# Designing a minibinder for a DUF4296 protein

The target is a DUF4296 domain-containing protein from Candidatus Thermokryptus mobilis.

Target sequence: MGFKWVCCLIFLALFFSCRSGKGKSDDKFVEVYGEVLLLSEKFSSDSLLLKAKVDSLLKSKKMSYQQFDSLSRVYSENPKRWVEFFDKVKRYIDEKSSNASRNR

Starting binder, 91 residues: MSRRLRRFARRVLRRLRRGGNPDEVIVSSFLELVVFFLELISENPHLDEEEAEIFAALFRFATRTFIRFLRGEDPPEIAAEIRSYFRRRAQ

A model of the two together, with the target as the first chain:
């Protein structure tokens, strides 16, 4: 009798593990896009430094320019997905700005 | 065609015509576009689907051209592509 319940719990745990993977890549692109915007604002007058900072950012996130471009295409294919993406980017930037304000 | 897009397009074209450092103009235009998108979404939580399609296409264009700029493509060529794109939308 107890053997079947143990198998169910193990199966349920594996089931949860399978579901969590997709959210991570979505959050990664939102983070990277938001960081590109923040760098662009900070270094808008020094394009050579900006390019170097974006190169370093993409490298640290293990993302190529080709992958970044491909992801931007994915999020532009569906207008509702594009709106949701920018809403997430806005929240990311707001969180970063709020933390910076508190540390002033 | 969206009135908001037409006004934004005219603003970008004015900036490109005024000249200045092409790199700074490209970067500032990209930032203005993103601010425009953030304001648009914030002010219009029920953005109509036709207009959302138009702005998604603009997002795609802007992001691709900015990536090309970041990769070291020639700024005058990028500015010319931006001018052509927005001229068609400014009417």
């Amino acid at each position: 009798m107890g053997f079947k319940w143990v198998c169910c719990l193990i199966f349920l745990a594996l089931f949860f593990s399978c579901r969590s993977g997709k959210g991570k890549s979505d959050d990664k692109f939102v983070e990277v896009y938001g960081e590109v915007l923040l760098l662009s604002e900070k270094f808008s007058s020094d394009s050579l430094l900006l390019k170097a900072k974006v190169d370093s950012l993409l490298k640290s996130k293990k993302m190529s320019y080709q992958q970044f471009d491909s992801l931007s295409r994915v999020y532009s294919e569906n207008p509702k997905r594009w709106v949701e993406f920018f809403d997430k980017v806005k929240r990311y930037i707001d969180e970063k700005s709020s933390n910076a304000s508190r540390n002033r | 065609m969206s009135r908001r897009l037409r006004r934004f397009a005219r603003r970008v074209l004015r900036r490109l015509r005024r000249g200045g450092n092409p790199d700074e103009v490209i970067v500032s235009s990209f930032l203005e576009l993103v601010v425009f998108f953030l304001e648009l979404i914030s002010e219009n939580p029920h953005l109509d689907e036709e207009e959302a399609e138009i702005f998604a296409a603009l997002f795609r264009f802007a992001t691709r051209t900015f990536i090309r700029f970041l990769r070291g493509e020639d700024p005058p060529e990028i500015a010319a592509e931006i001018r052509s794109y927005f001229r068609r939308r400014a009417q």

The site is almost entirely helical. It includes the target's aromatic Tyr33, Tyr65, Trp82 and Phe86, aliphatic Leu37 and Val54, and charged Glu41, Lys51, Asp69, Lys90 and Asp94. The binder faces it with its second and third helices.

All structures here are computed, and every change in binding is a model's prediction rather than a measurement. Each variant carries one mutation and is compared with the reference, the best design so far, which it replaces only if it ranks better.

## The end of helix 3 and the loop before it

The binder's Phe69, in helix 3, rests against the target's Lys51. Can F69M do the same job with a flexible, nonpolar chain?

Prediction: The variant is expected to be a weaker binder. Met69 finds no lasting partner, although the binder's Phe66 now touches the target's Leu50. A flat ring probably makes a better surface for the lysine's carbon chain.

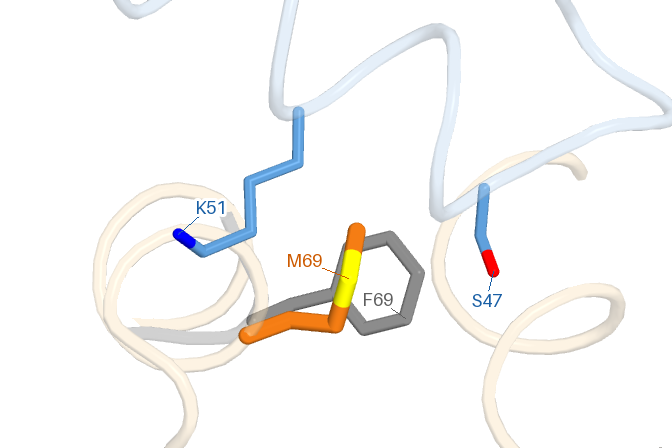
F69M near the target's Ser47 and Lys51, with the old side chain in gray, the new one in orange and target residues in blue. Dashes in these pictures mark polar contacts in a single prediction; only those that persist from model to model count as bonds in the text.

The binder's Leu47, in the loop between helices 2 and 3, only grazes the target's Trp82. What does moving its branch point with L47I do?

Prediction: Predicted affinity is about the same. Ile47 makes no persistent contact, while the binder's Val34 and Glu49 pick up the target's Phe86 and Pro79, respectively. This loop position seems to contribute little directly.

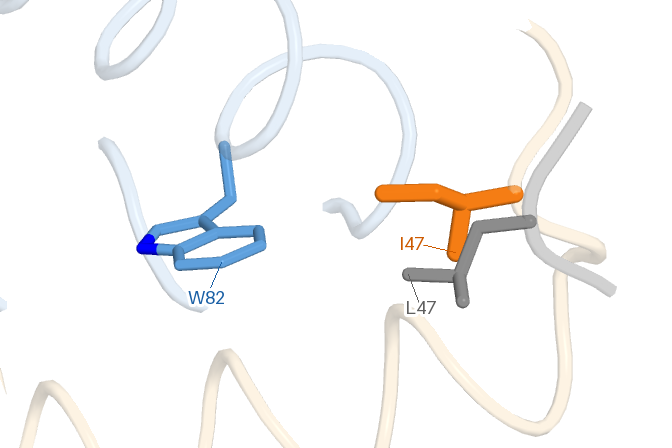
L47I beside the target's Trp82.

Back at the binder's Phe69, what if F69D replaces the ring lying against the target's Lys51 with a negative charge?

Prediction: The variant ranks far worse, and the model cannot place it on the target with confidence. With no reliable contacts to inspect, we can only infer that a nearby opposite charge is no substitute for the ring.

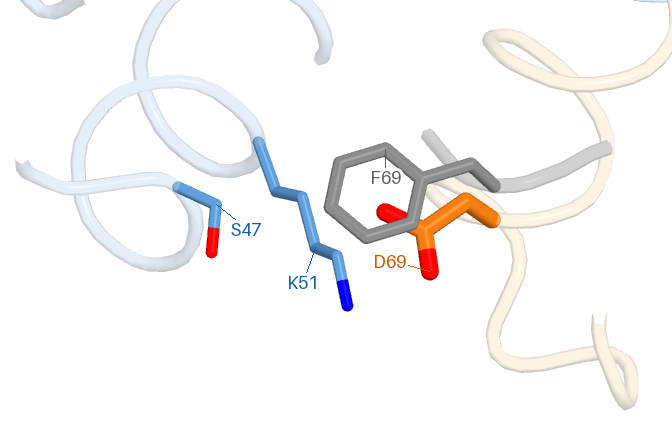
F69D with the target's Ser47 and Lys51.

## Helix 2 and the aromatic patch

The binder's Leu38, in helix 2, touches the target's Phe86 and Lys90. How does the longer, positively charged side chain of L38R fare?

Prediction: It is predicted to bind more tightly and becomes the reference. Arg38 gives up Phe86 but stays against Lys90 and forms a salt bridge with the target's Asp94. The binder's Ile41 also gains the target's Asp87. Reaching Asp94 with a polar group is the likely benefit.

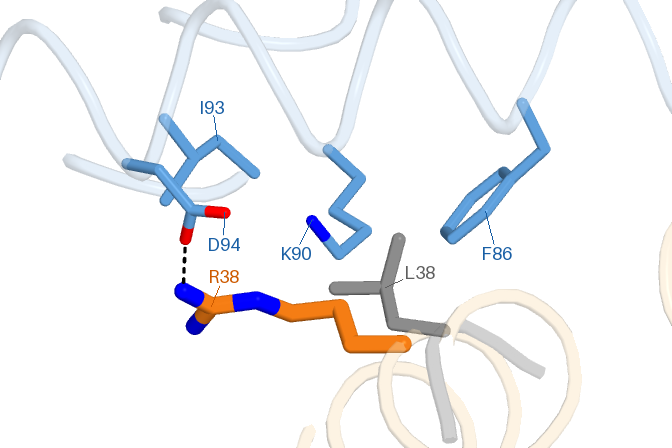
L38R among the target's Phe86, Lys90, Ile93 and Asp94.

The binder's Phe59, in helix 3, nestles among the target's Tyr33, Ser72, Ser76, Trp82, Phe85 and Phe86. Does F59I, smaller but still hydrophobic, suit this pocket?

Prediction: Predicted affinity is much lower. Ile59 keeps only Trp82 and Phe86, and the binder's Phe37 and Ile41 lose contacts too. Isoleucine apparently cannot fill the space that the ring spans.

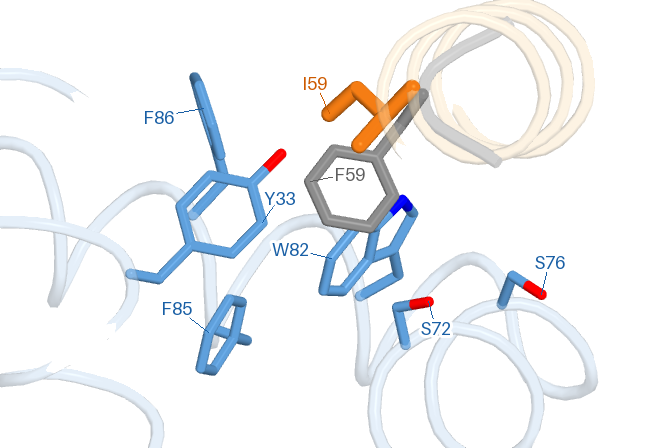
F59I amid the target's Tyr33, Ser72, Ser76, Trp82, Phe85 and Phe86.

One turn away, the binder's Ala56 sits against the target's Ser76 and Trp82. What follows when A56N introduces a larger, polar group?

Prediction: The variant is expected to be a much weaker binder. Asn56 keeps both neighbors and adds the target's Pro79, while the binder's Arg38 slips off Lys90. The amide may crowd a close approach without earning a hydrogen bond in return.

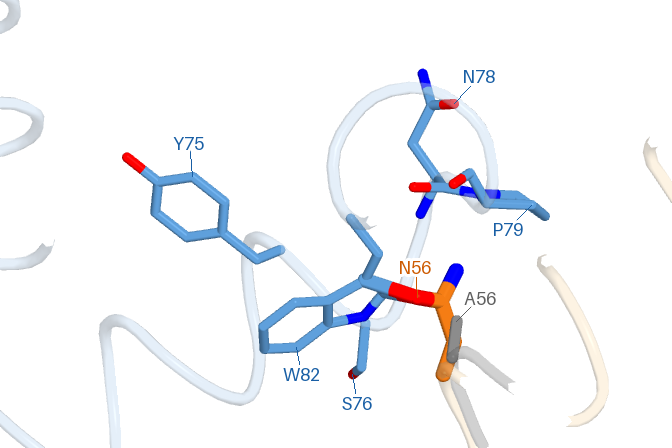
A56N near the target's Ser76, Pro79 and Trp82.

The binder's Val35, in helix 2, has no consistent contact with the target. Does V35R make any difference?

Prediction: The predicted effect is positive, and this variant, which also carries L38R, is the new reference. Arg35 forms a salt bridge with the target's Glu41. Its length and charge probably let it use a partner that valine cannot.

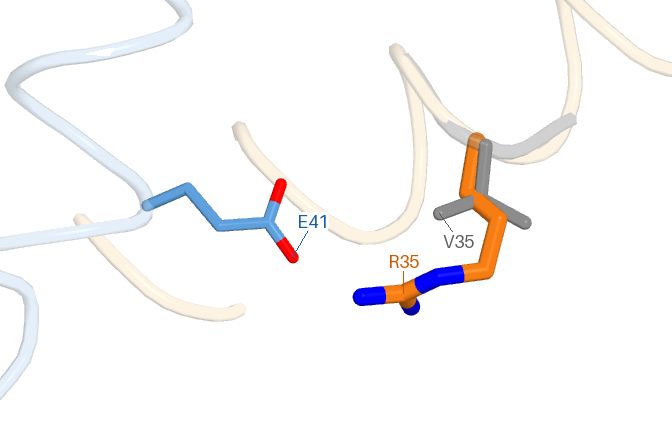
V35R and the target's Glu41.

## Along helices 2 and 3

In this reference, the binder's Phe69 touches the target's Ser47 as well as Lys51. What happens when F69Y adds a hydroxyl to the ring?

Prediction: Predicted affinity is essentially unchanged, so Phe69 stays. Tyr69 holds Lys51 but not Ser47, and the binder's Asp23 loses its hydrogen bond to that serine. Set beside methionine and aspartate, tyrosine suggests that the aromatic ring is what counts.

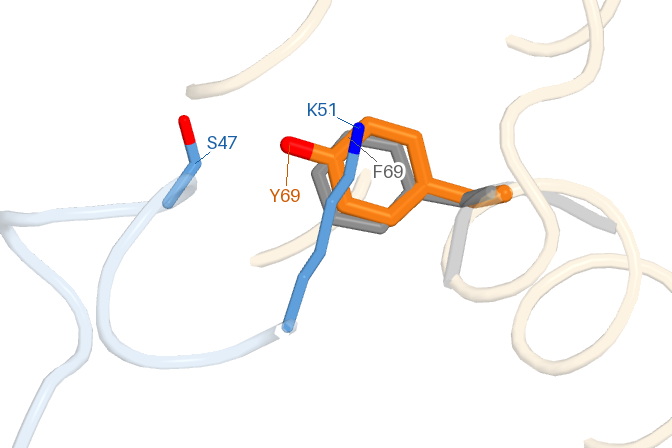
F69Y beside the target's Ser47 and Lys51.

The binder's Arg38 lies along the target's Lys90 and pairs with Asp94. How does R38Y, which swaps the charge for a phenol, compare?

Prediction: The two rank about equally, and arginine is retained. Tyr38 touches both target residues and hydrogen-bonds to Asp94. A long side chain that donates a hydrogen bond seems sufficient, charged or not.

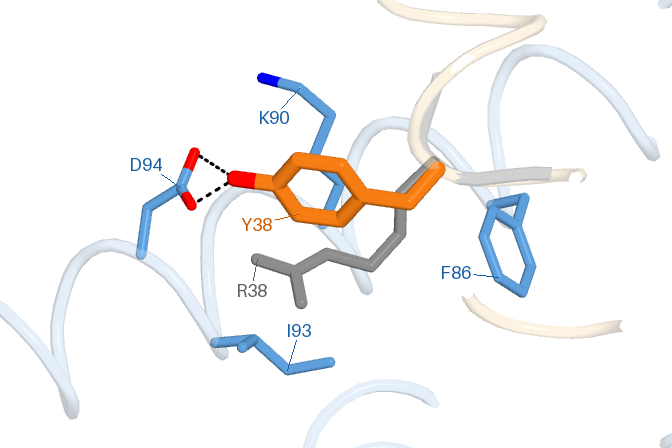
R38Y among the target's Phe86, Lys90, Ile93 and Asp94.

Next door, the binder's Phe37 meets the target's Trp82 and Phe86. What comes of trimming it to a methyl group with F37A?

Prediction: The variant is predicted to bind far more weakly. Ala37 still touches both rings, but presumably buries much less of their surface. Other contacts shift too, and the binder's Arg60 loses its salt bridge with the target's Asp69.

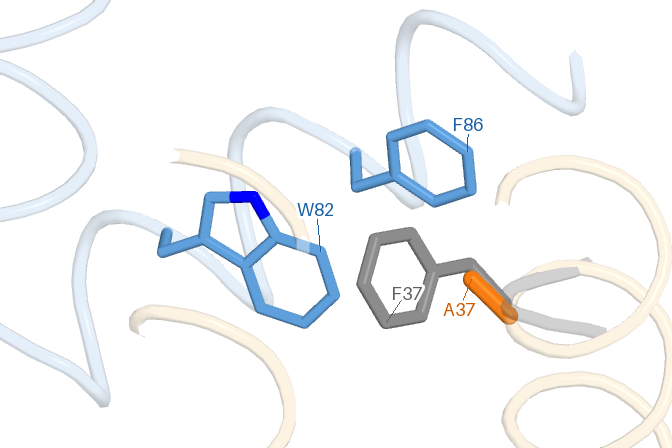
F37A facing the target's Trp82 and Phe86.

The binder's Arg71, at the end of helix 3, leans on the target's Tyr65. How does R71Y, offering a ring to that ring, turn out?

Prediction: It ranks far worse, with no trustworthy placement on the target. The contacts therefore cannot explain the result. Arginine's charge or flexibility may matter, but this variant does not tell them apart.

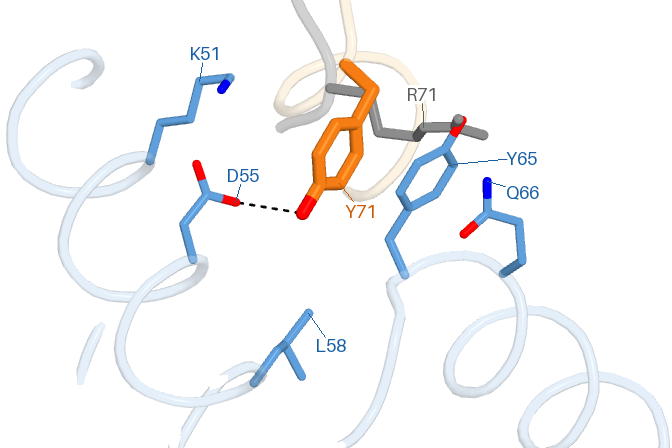
R71Y with the target's Lys51, Asp55, Leu58, Tyr65 and Gln66.

## The middle of helix 3

The binder's Phe59 spans the target pocket from Tyr33 to Trp82 and Phe86. What does the compact, branched side chain of F59V do there?

Prediction: The predicted effect is strongly negative. Val59 reaches only Trp82, and the binder's Phe37 shifts off that tryptophan toward the target's Asp87 and Lys90. As with isoleucine, an underfilled pocket seems to unsettle the surrounding packing.

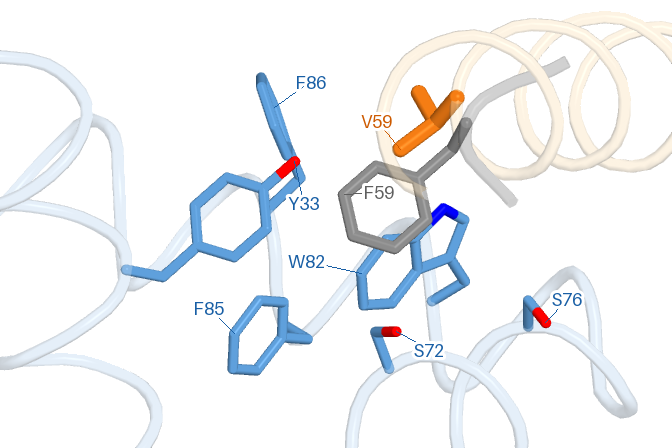
F59V amid the target's Tyr33, Ser72, Ser76, Trp82, Phe85 and Phe86.

The binder's Glu53, early in helix 3, touches the target's Pro79. Does the proline respond to a nonpolar neighbor in E53L?

Prediction: The predicted effect is neutral, so Glu53 remains. Leu53 makes the same contact, which suggests that the charge matters little here.

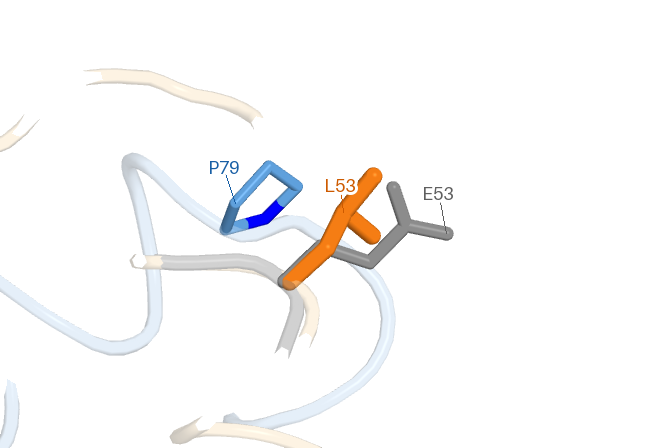
E53L next to the target's Pro79.

The binder's Thr63 hydrogen-bonds to the target's Tyr33 and fits against both it and Ser72. What is the result of T63A, which removes a hydroxyl and a methyl?

Prediction: Predicted affinity is far lower. Ala63 merely brushes those residues, and the hydrogen bond is gone. The binder's Arg60 also turns from the target's Asp69 and Ser72 toward Ser76. Lost bonding and lost packing could both contribute.

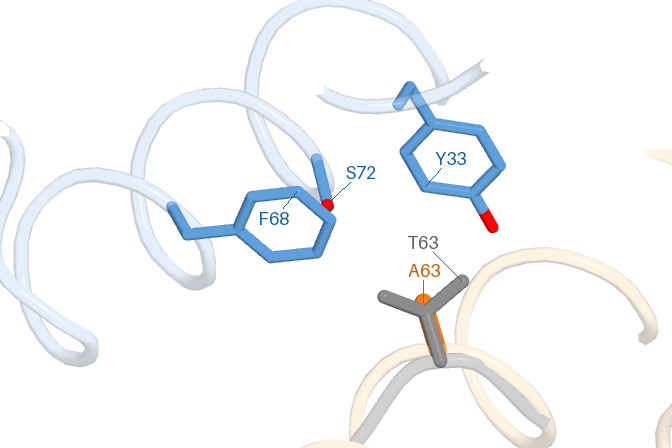
T63A near the target's Tyr33, Phe68 and Ser72.

The binder's Ala56 adjoins the target's Ser76 and Trp82. How does nonpolar bulk, in A56I, fit between them?

Prediction: The variant is expected to be a weaker binder. Ile56 adds the target's Asn78 and Pro79, while the binder's Arg60 trades its Asp69 salt bridge and Ser72 hydrogen bond for bonds to Arg73 and Ser76. Since asparagine also ranks below alanine, limited room is the likely common cause.

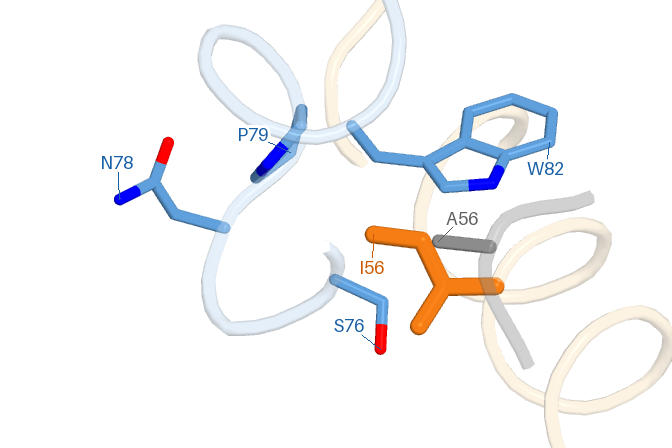
A56I among the target's Ser76, Asn78, Pro79 and Trp82.

## Contacts with Leu37, Val54 and Pro79

The binder's Val34, in helix 2, contacts the target's Leu37. What does an extra carbon do in V34I?

Prediction: The variant ranks about level with the reference and is not carried forward. Ile34 keeps Leu37, and both it and the binder's Arg38 now touch the target's Phe86. There seems to be room for the carbon but little reward.

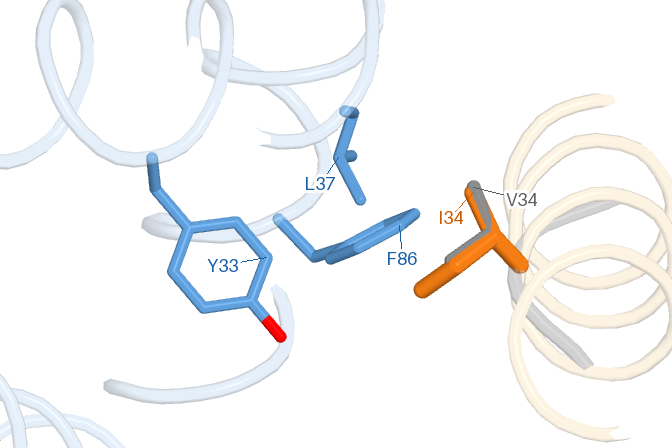
V34I with the target's Tyr33, Leu37 and Phe86.

The binder's Leu70, late in helix 3, lies among the target's Lys51, Val54 and Tyr65. How does L70E fare with an acid beside that lysine?

Prediction: It is predicted to bind much more weakly. Glu70 stays against Lys51 and hydrogen-bonds to Tyr65, but loses Val54 and approaches the target's Asp55. The binder's Asp23 also lets go of Ser47. Charge repulsion and lost hydrophobic packing probably outweigh the new bond.

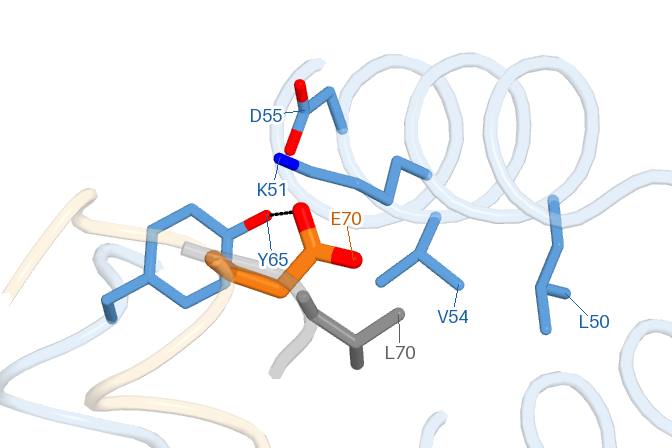
L70E among the target's Leu50, Lys51, Val54, Asp55 and Tyr65.

The binder's Glu53 still rests on the target's Pro79. Does the unbranched, nonpolar chain of E53M change anything?

Prediction: Predicted affinity holds about steady, and the reference stands. Met53 touches Pro79 as glutamate and leucine do, so this contact appears undemanding.

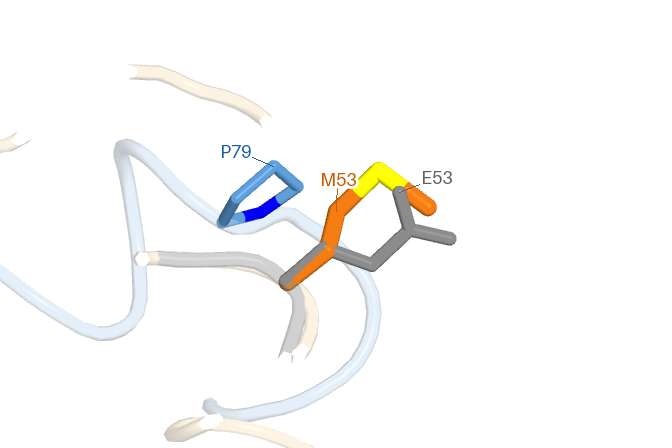
E53M next to the target's Pro79.

## What this target wants

The best design overall carries L38R and V35R. It ranks far better than the starting binder, and its interface is modelled with confidence.

Final sequence: MSRRLRRFARRVLRRLRRGGNPDEVIVSSFLELVRFFRELISENPHLDEEEAEIFAALFRFATRTFIRFLRGEDPPEIAAEIRSYFRRRAQ

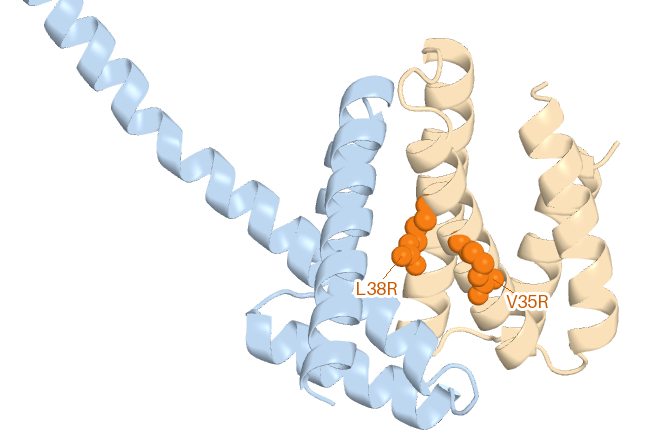
The whole final complex, with the target in pale blue, the binder in pale orange and the side chains that differ from the start as orange spheres.

At the center, the predictions favor large aromatic side chains: the binder's Phe59 in the pocket lined by the target's Tyr33, Trp82, Phe85 and Phe86, and its Phe37 against Trp82 and Phe86. Nearby, they favor a small alanine at binder position 56 and a threonine at 63 that hydrogen-bonds to the target's Tyr33.

Toward the target's Lys51 and Tyr65, they favor an aromatic ring at binder position 69, hydrophobic leucine at 70 and arginine over tyrosine at 71. The predicted gains come from long side chains on helix 2 that reach the target's acids: arginine at 35 for Glu41, and arginine or tyrosine at 38 for Asp94. Binder positions 34, 47 and 53 tolerate the mutations tried without benefiting.

The changes to avoid, by these predictions, are shrinking binder residues 37, 59 or 63, enlarging 56, and placing an acid at 69 or 70, even with the target's lysine close by.